# Editing a minibinder against a Curvibacter DUF1488 protein

The target is a DUF1488 family protein from Curvibacter.

Target sequence: MSALTRPPAGGPSSPVPPTAAPAPAAAPPTEEAYLHEGSETVRFVLHLPEGLVDASISRQALRHRFGAGEHPTDLVPTYHAHQAVIQAAVVHRLRQGAHAPVMLREADFPVPARGR

Starting binder sequence: NRIERIIKNIISLIKRIIELLKKILGGEGASEEAREDLKDAIDALKDFIKELIREIKAAIAAQ

A model of the two together, with the target as the first chain:
Amino acid sequence: MSALTRPPAGGPSSPVPPTAAPAPAAAPPTEEAYLHEGSETVRFVLHLPEGLVDASISRQALRHRFGAGEHPTDLVPTYHAHQAVIQAAVVHRLRQGAHAPVMLREADFPVPARGR
Amino acid sequence: NRIERIIKNIISLIKRIIELLKKILGGEGASEEAREDLKDAIDALKDFIKELIREIKAAIAAQ
């Protein structure tokens, strides 16, 4: 009997927004990430349940791991394009006992083994 | 809470700068990577100190 095995395509994957919680007034568009010209790193703030964590990622990591171009102006857009992976690397470092500011290098992003 | 975060960053950077200086002066050679890390840590330290001063001034002005 197959009548009971039809899961509906209902159940929207989009949860309702949180109930009218007082939104923090901070809606910073670029306050979270910027290029530091002296060191050619992108500095950003990671928002975690335990608080804000200041972090950065090197030019070499952005170029060699995430495909940033040669111009420094390409670094911030590349960070934004890969923000989830980069922020996960910050979390990984914190779990290993690192302290903020977490300064990520190319070695913090293991080369993906495509040949699996 | 922000001031506490900035202070923690500053302390961490000072410790990290000391470790990097030990590597560079201790004969491991002044690898380009270590010198770049030192420059980044010093620049970050300067920025967080400026931010701390800004936050303290703002807190004083609000009183």
């Amino acid at each position: 009997m197959s009548a009971l095995t039809r899961p509906p395509a209902g159940g929207p994957s989009s949860p309702v927004p949180p109930t009218a919680a007082p939104a923090p007034a901070a809606a910073p568009p670029t306050e979270e990430a910027y290029l530091h010209e002296g060191s050619e790193t992108v500095r950003f703030v990671l928002h975690l349940p335990e608080g804000l964590v200041d972090a950065s990622i090197s030019r070499q990591a952005l170029r060699h791991r995430f495909g940033a171009g040669e111009h420094p102006t390409d670094l911030v857009p590349t960070y934004h394009a890969h923000q989830a992976v980069i922020q996960a690397a910050v979390v990984h470092r914190l779990r290993q006992g690192a302290h903020a500011p977490v300064m990520l290098r190319e070695a913090d992003f293991p080369v993906p083994a495509r040949g699996r | 809470n922000r001031i506490e975060r900035i202070i923690k960053n500053i302390i961490s950077l000072i410790k990290r700068i000391i470790e990097l200086l030990k590597k560079i002066l201790g004969g491991e050679g002044a690898s380009e990577e270590a010198r770049e890390d030192l420059k980044d840590a010093i620049d970050a330290l300067k920025d967080f100190i400026k931010e701390l001063i800004r936050e303290i001034k703002a807190a004083i002005a609000a009183q």

All structures and outcomes here come from computation, and none has been measured.

## The loop contacts and the second helix

In the binder, R16 on helix 1 hydrogen-bonds to the backbone of the target's loop residues H99 and P101, while D40 on helix 2 grazes the target's S39 and M103. Does R16K/D40Y improve predicted binding over the starting design?

Result: No, predicted binding is on a par, and the edits are dropped. K16 gives up the hydrogen bonds and rests on the target's M103, near the like charge of its R93. Y40 meets the target's S58. Gains and losses may cancel.

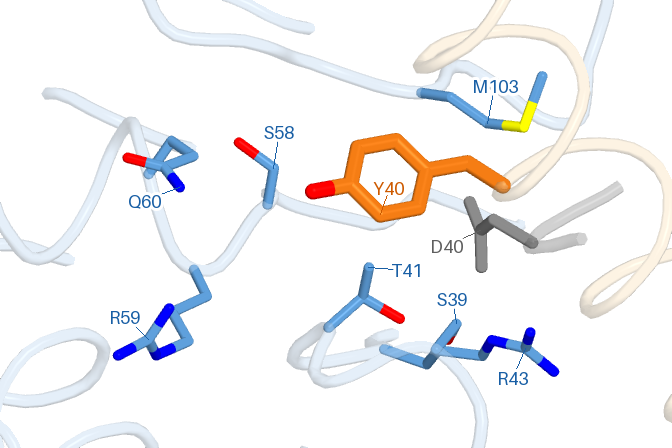
D40Y near the target's S39, S58 and M103, with the old side chain gray, the new one orange and target residues blue. These views use one predicted model apiece and draw its polar contacts as dashes; a bond that most other predictions lack is treated as absent in the text.

The binder's S12, on helix 1, hydrogen-bonds to the target's A100 backbone, and E33, on helix 2, forms a salt bridge with the target's loop residue R105. Is S12N/E33D a neutral change for predicted binding?

Result: No, it is predicted to be beneficial, and both edits are carried forward. N12 keeps the hydrogen bond and also lies against the target's H99, while D33 has no steady contact in this model. The longer reach of asparagine may help, though neither edit is tested alone.

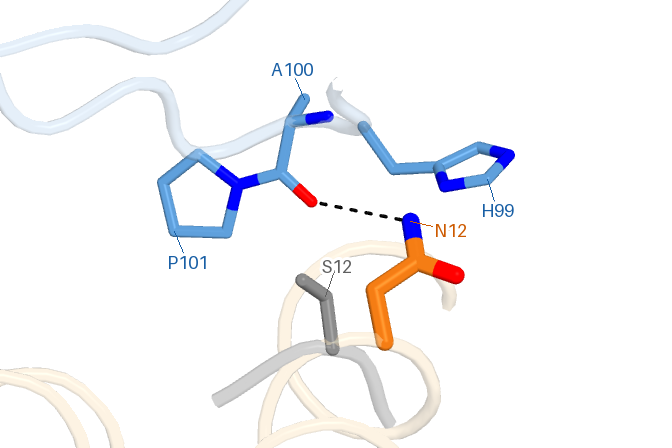
S12N beside the target's H99, A100 and P101.

On binder helix 2, D37 skims the target's R105, and D47 lies against its strand residue H36 and hydrogen-bonds to it. Does D37Q/D47S lose predicted affinity?

Result: No, it gains a great deal of predicted affinity and becomes the best design so far. Q37 settles against the target's R105, and S47 hydrogen-bonds to both its H36 and R43. Neutral polar groups may fit here better than the aspartates, but the credit belongs to the pair.

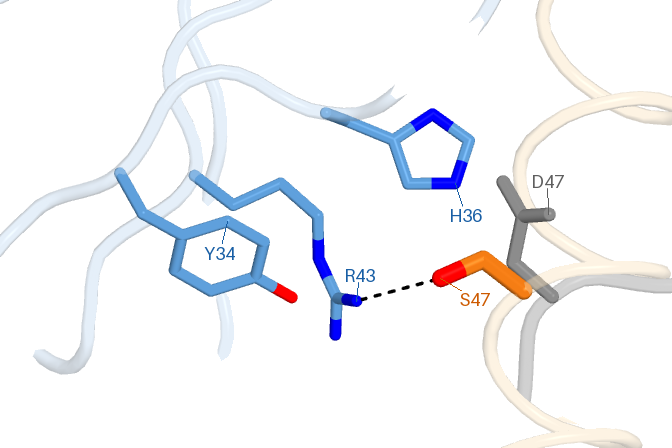
D47S with the target's Y34, H36 and R43.

Also on helix 2, the binder's E36 forms a salt bridge with the target's R105, and A44 sits against its strand residue M103. Compared with the best design so far, does E36T/A44M improve predicted binding?

Result: No, predicted binding is about level, and neither edit is kept. T36 makes no lasting contact, while M44 reaches the target's R43 as well as M103. The added packing may offset the lost salt bridge.

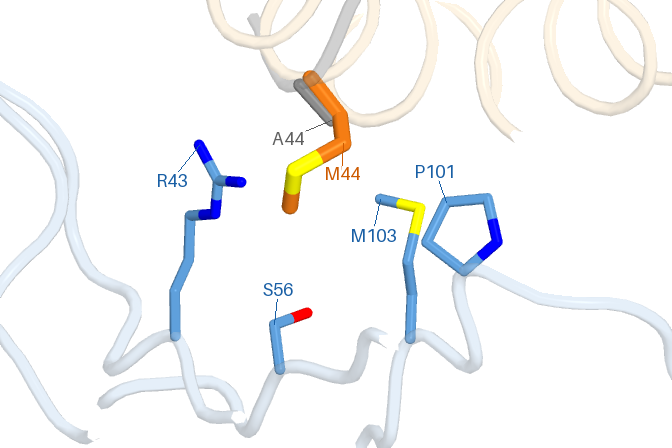
A44M among the target's R43, S56, P101 and M103.

In the best design so far, the binder's D33 does form a salt bridge with the target's R105, and E51, farther along helix 2, brushes the target's R43. Is D33W/E51D neutral for predicted binding?

Result: No, it is predicted to be detrimental and is set aside. Neither new residue holds a contact, and the binder's D40 pairs with the target's R105 instead. With one salt bridge traded for another, the contacts do not clearly explain the decline.

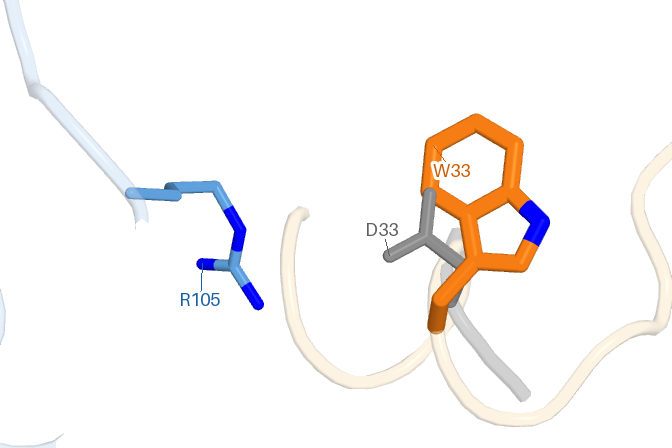
D33W and the target's R105.

## Around the target's P101 and D54

The binder's L13, on helix 1, rests on the target's P101, and E36 pairs with its R105. Does L13I/E36A lose predicted affinity?

Result: Yes, much predicted affinity is lost, so the mutant is discarded. I13 still meets P101, but A36 hardly reaches R105, and the binder's F48 leaves the target's D54. E36T/A44M gave up the same salt bridge without a net cost, so isoleucine's branching near the backbone may contribute by shifting the fit.

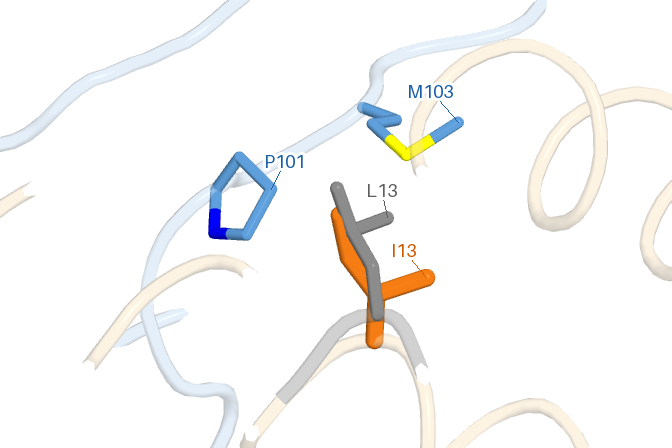
L13I next to the target's P101 and M103.

On binder helix 1, R2 has no regular partner, while R16 hydrogen-bonds to the target's loop backbone. Does R2S/R16Y improve predicted binding?

Result: No, predicted binding declines, and both arginines stay. S2 makes no steady contact either. The binder's Y16 and L13 lean on the target's M103, while A44 loses it. The lost hydrogen bonds are unlikely to be the whole reason, since the K16 mutant also lacked them and held level.

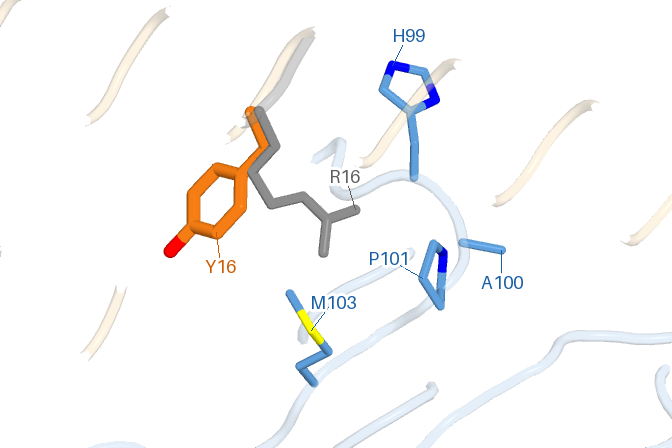
R16Y by the target's H99, A100, P101 and M103.

The binder's D33 pairs with the target's R105, and F48, on helix 2, lies against the target's P101 and strand residue D54. Is D33I/F48W neutral for predicted binding?

Result: Yes, it is predicted to be about neutral, and it is not adopted. W48 lies against the target's R43 and D54. Binder positions 33 and 36 both let go of the target's R105, and D40 takes over, suggesting that this arginine can change partners.

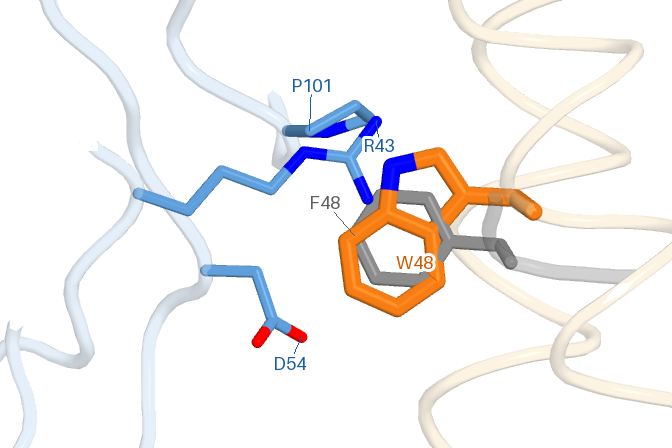
F48W with the target's R43, D54 and P101.

The binder's N9, on helix 1, hydrogen-bonds to the target's D54 and nestles against it and P101, while D33 pairs with the target's R105. Does N9Y/D33E lose predicted affinity?

Result: Yes, predicted affinity falls sharply, and the edits are dropped. E33 has no stable partner. Y9 keeps the old contacts and adds the target's A100 and D54 backbone, so the contacts do not account for so large a fall. The ring may be too bulky here.

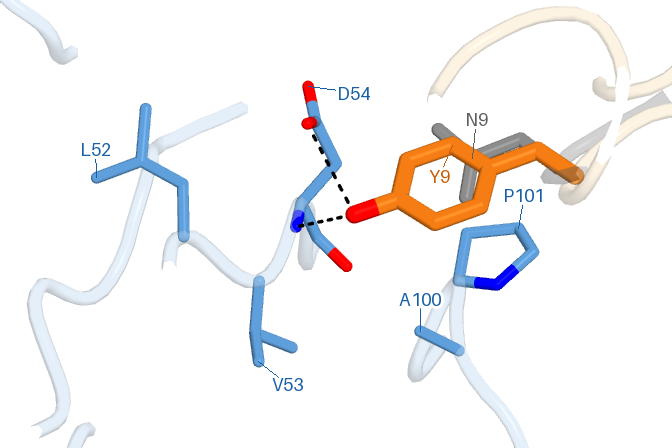
N9Y near the target's L52, V53, D54, A100 and P101.

The binder's L13 sits on the target's P101, and D33 bridges to its R105. Does L13F/D33N improve predicted binding over the best design so far?

Result: No, predicted binding declines steeply, and neither edit is kept. The mutant cannot be placed reliably on the target, so its contacts are unknown. Both substitutions at binder position 13 accompany large losses, which hints that leucine's shape matters.

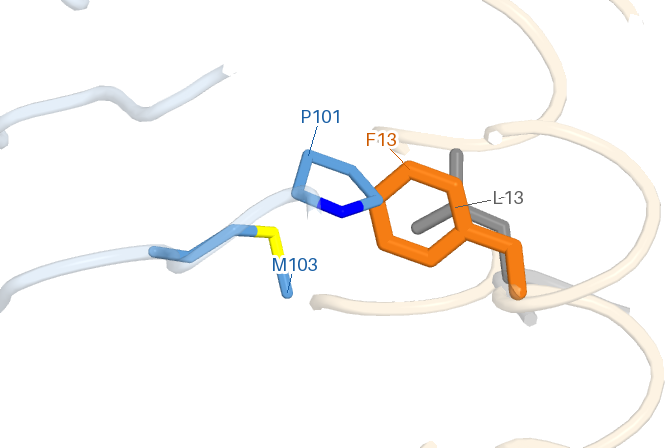
L13F beside the target's P101 and M103.

## The target's strands and the neighboring loop

The binder's R5, on helix 1, lies along the target's strand residues L52 and D54 and forms a salt bridge with D54. Binder A44 touches the target's M103. Is R5F/A44V neutral for predicted binding?

Result: No, it is predicted to be highly detrimental and is discarded. F5 keeps only L52, and V44 still touches M103. The binder's R2 picks up the target's D54, while E36 loses its R105. Phenylalanine cannot pair with an acid, which may explain part of the loss.

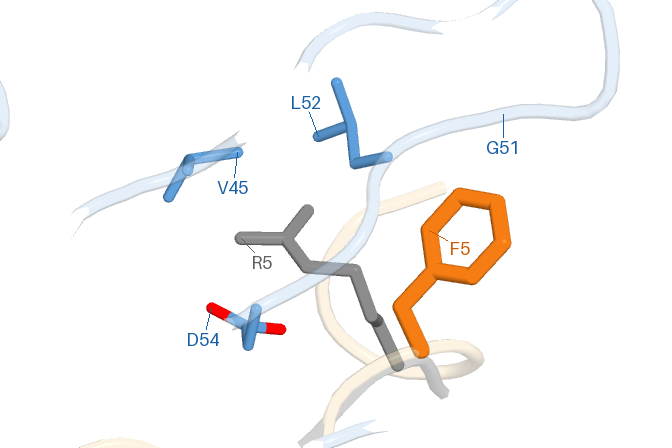
R5F with the target's V45, G51, L52 and D54.

On binder helix 2, D33 pairs with the target's R105, and D40 only grazes its M103. Does D33E/D40M lose predicted affinity?

Result: Yes, the predicted loss is large, and the mutant is set aside. No dependable binding arrangement emerges. The binder's D40 stood in as R105's partner in other mutants, so removing that backup may matter, but no contacts are available to support this.

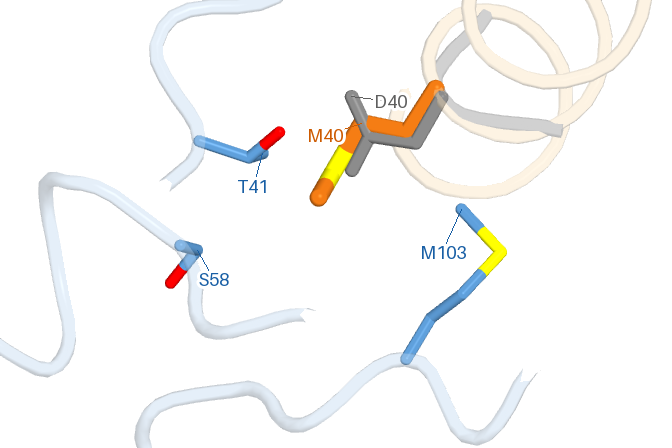
D40M laid onto the earlier design's pose, near the target's T41, S58 and M103.

The binder's R5 and E36 form salt bridges with the target's D54 and R105, respectively. Does R5Y/E36F improve predicted binding?

Result: No, predicted binding is far weaker, and both edits are dropped. Y5 hydrogen-bonds to the target's D54 side chain and its L52 and D54 backbone, while F36 meets its S58. Other contacts shift, with the binder's N9 no longer packed against D54 and A44 leaving the target's M103. The new contacts apparently cannot replace two charge pairs.

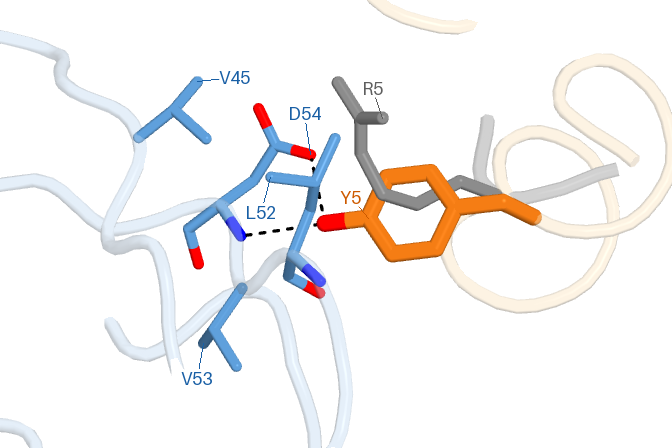
R5Y against the target's V45, L52, V53 and D54.

The binder's N9 touches the target's D54 and P101, hydrogen-bonding to D54, and A41, on helix 2, just reaches the target's M103. Is N9K/A41V neutral for predicted binding?

Result: No, it is predicted to be very detrimental and is not kept. The model gives no trustworthy placement. Lysine might seem a natural partner for the target's D54, but like tyrosine it may be too large for this position. The valine could also be responsible.

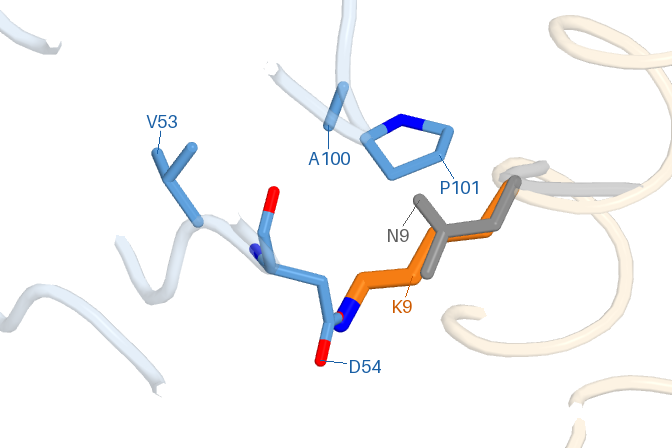
N9K laid onto the earlier design's pose, near the target's V53, D54, A100 and P101.

On binder helix 2, A44 contacts the target's M103, and F48 rests on its D54 and P101. Does A44M/F48K lose predicted affinity?

Result: No, it gains predicted affinity, and both edits join the best design so far. M44 spans the target's R43 and M103, K48 forms a salt bridge with its D54, and the binder's N9 gains contact with the target's A100. A44M brought no net gain alongside E36T, so the new charge pair may be important, though neither edit is isolated.

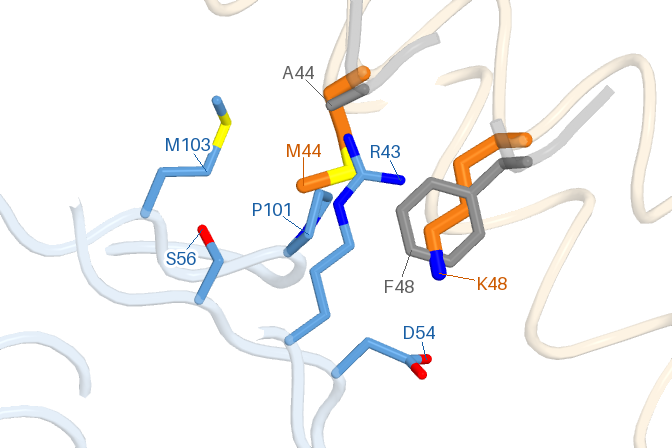
A44M/F48K among the target's R43, D54, S56, P101 and M103.

The binder's R16 hydrogen-bonds to the target's H99 and P101 backbone, and M44 lies across its R43 and M103. Does R16M/M44H improve predicted binding?

Result: No, predicted binding drops heavily, and the mutant is discarded. M16 only skims the target, H44 touches the target's R43, P101 and M103, and the binder's N9 loses the target's A100. Of the replacements at binder position 16, only lysine appears in a mutant that holds level, so a long, basic side chain may be preferred.

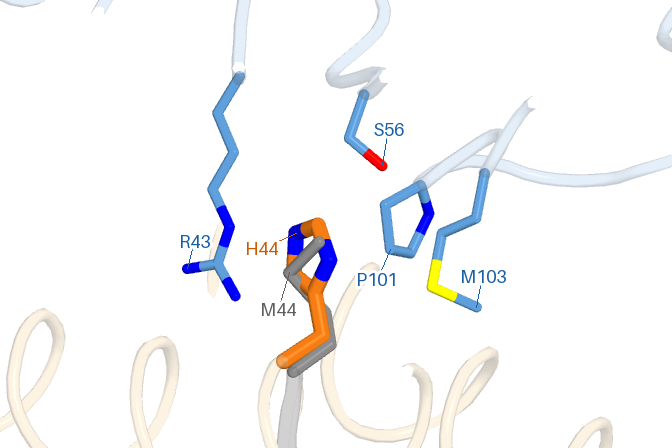
M44H with the target's R43, S56, P101 and M103.

The binder's R5 rests on the target's L52 and pairs with its D54, while binder D43, on helix 2, brushes the target's R43. Is R5K/D43E neutral for predicted binding?

Result: No, it is predicted to be detrimental, and the edits are dropped. K5 keeps both contacts, and E43 meets the target's S39. However, the binder's S47 loses its hydrogen bond to the target's H36, and N9 no longer packs against the target's D54. Even conservative edits may unsettle contacts elsewhere.

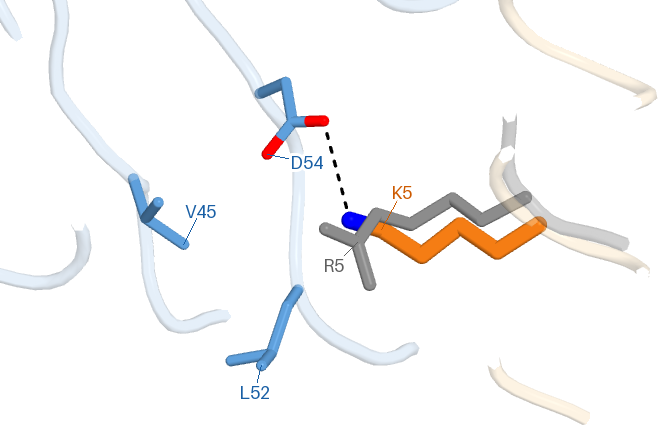
R5K by the target's V45, L52 and D54.

## What the target wants from a binder

The best design overall carries S12N/E33D/D37Q/A44M/D47S/F48K. It is predicted to bind far better than the starting design, with a confidently modelled interface.

Final binder sequence: NRIERIIKNIINLIKRIIELLKKILGGEGASEDAREQLKDAIDMLKSKIKELIREIKAAIAAQ

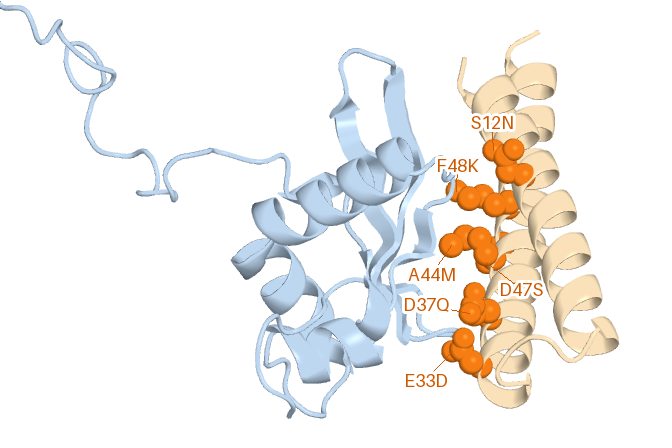
The whole final complex, with the target pale blue, the binder pale orange and side chains that differ from the start as orange spheres.

Because the edits come in pairs, preferences at single positions are inferences. Around the target's D54, the predictions favor positive charge from the binder's R5 and K48, with a compact hydrogen-bonding residue, N9, alongside. At the target's H99 to P101 loop, they favor leucine at binder position 13 for packing, with N12 and R16 bonding to the backbone.

On binder helix 2, the predictions favor a flexible hydrophobic residue, M44, across the target's R43 and M103, and a small polar one, S47, between its H36 and R43. The target's R105 suits the neutral Q37 plus nearby acids, here D33 and E36, although its acidic partner can vary.

The predictions argue against aromatic rings at binder position 5, larger residues at 9, reshaping L13 and uncharged replacements for R16. Extra contacts alone do not ensure better predicted binding, as the mutants with tyrosine at 5 and 9 show.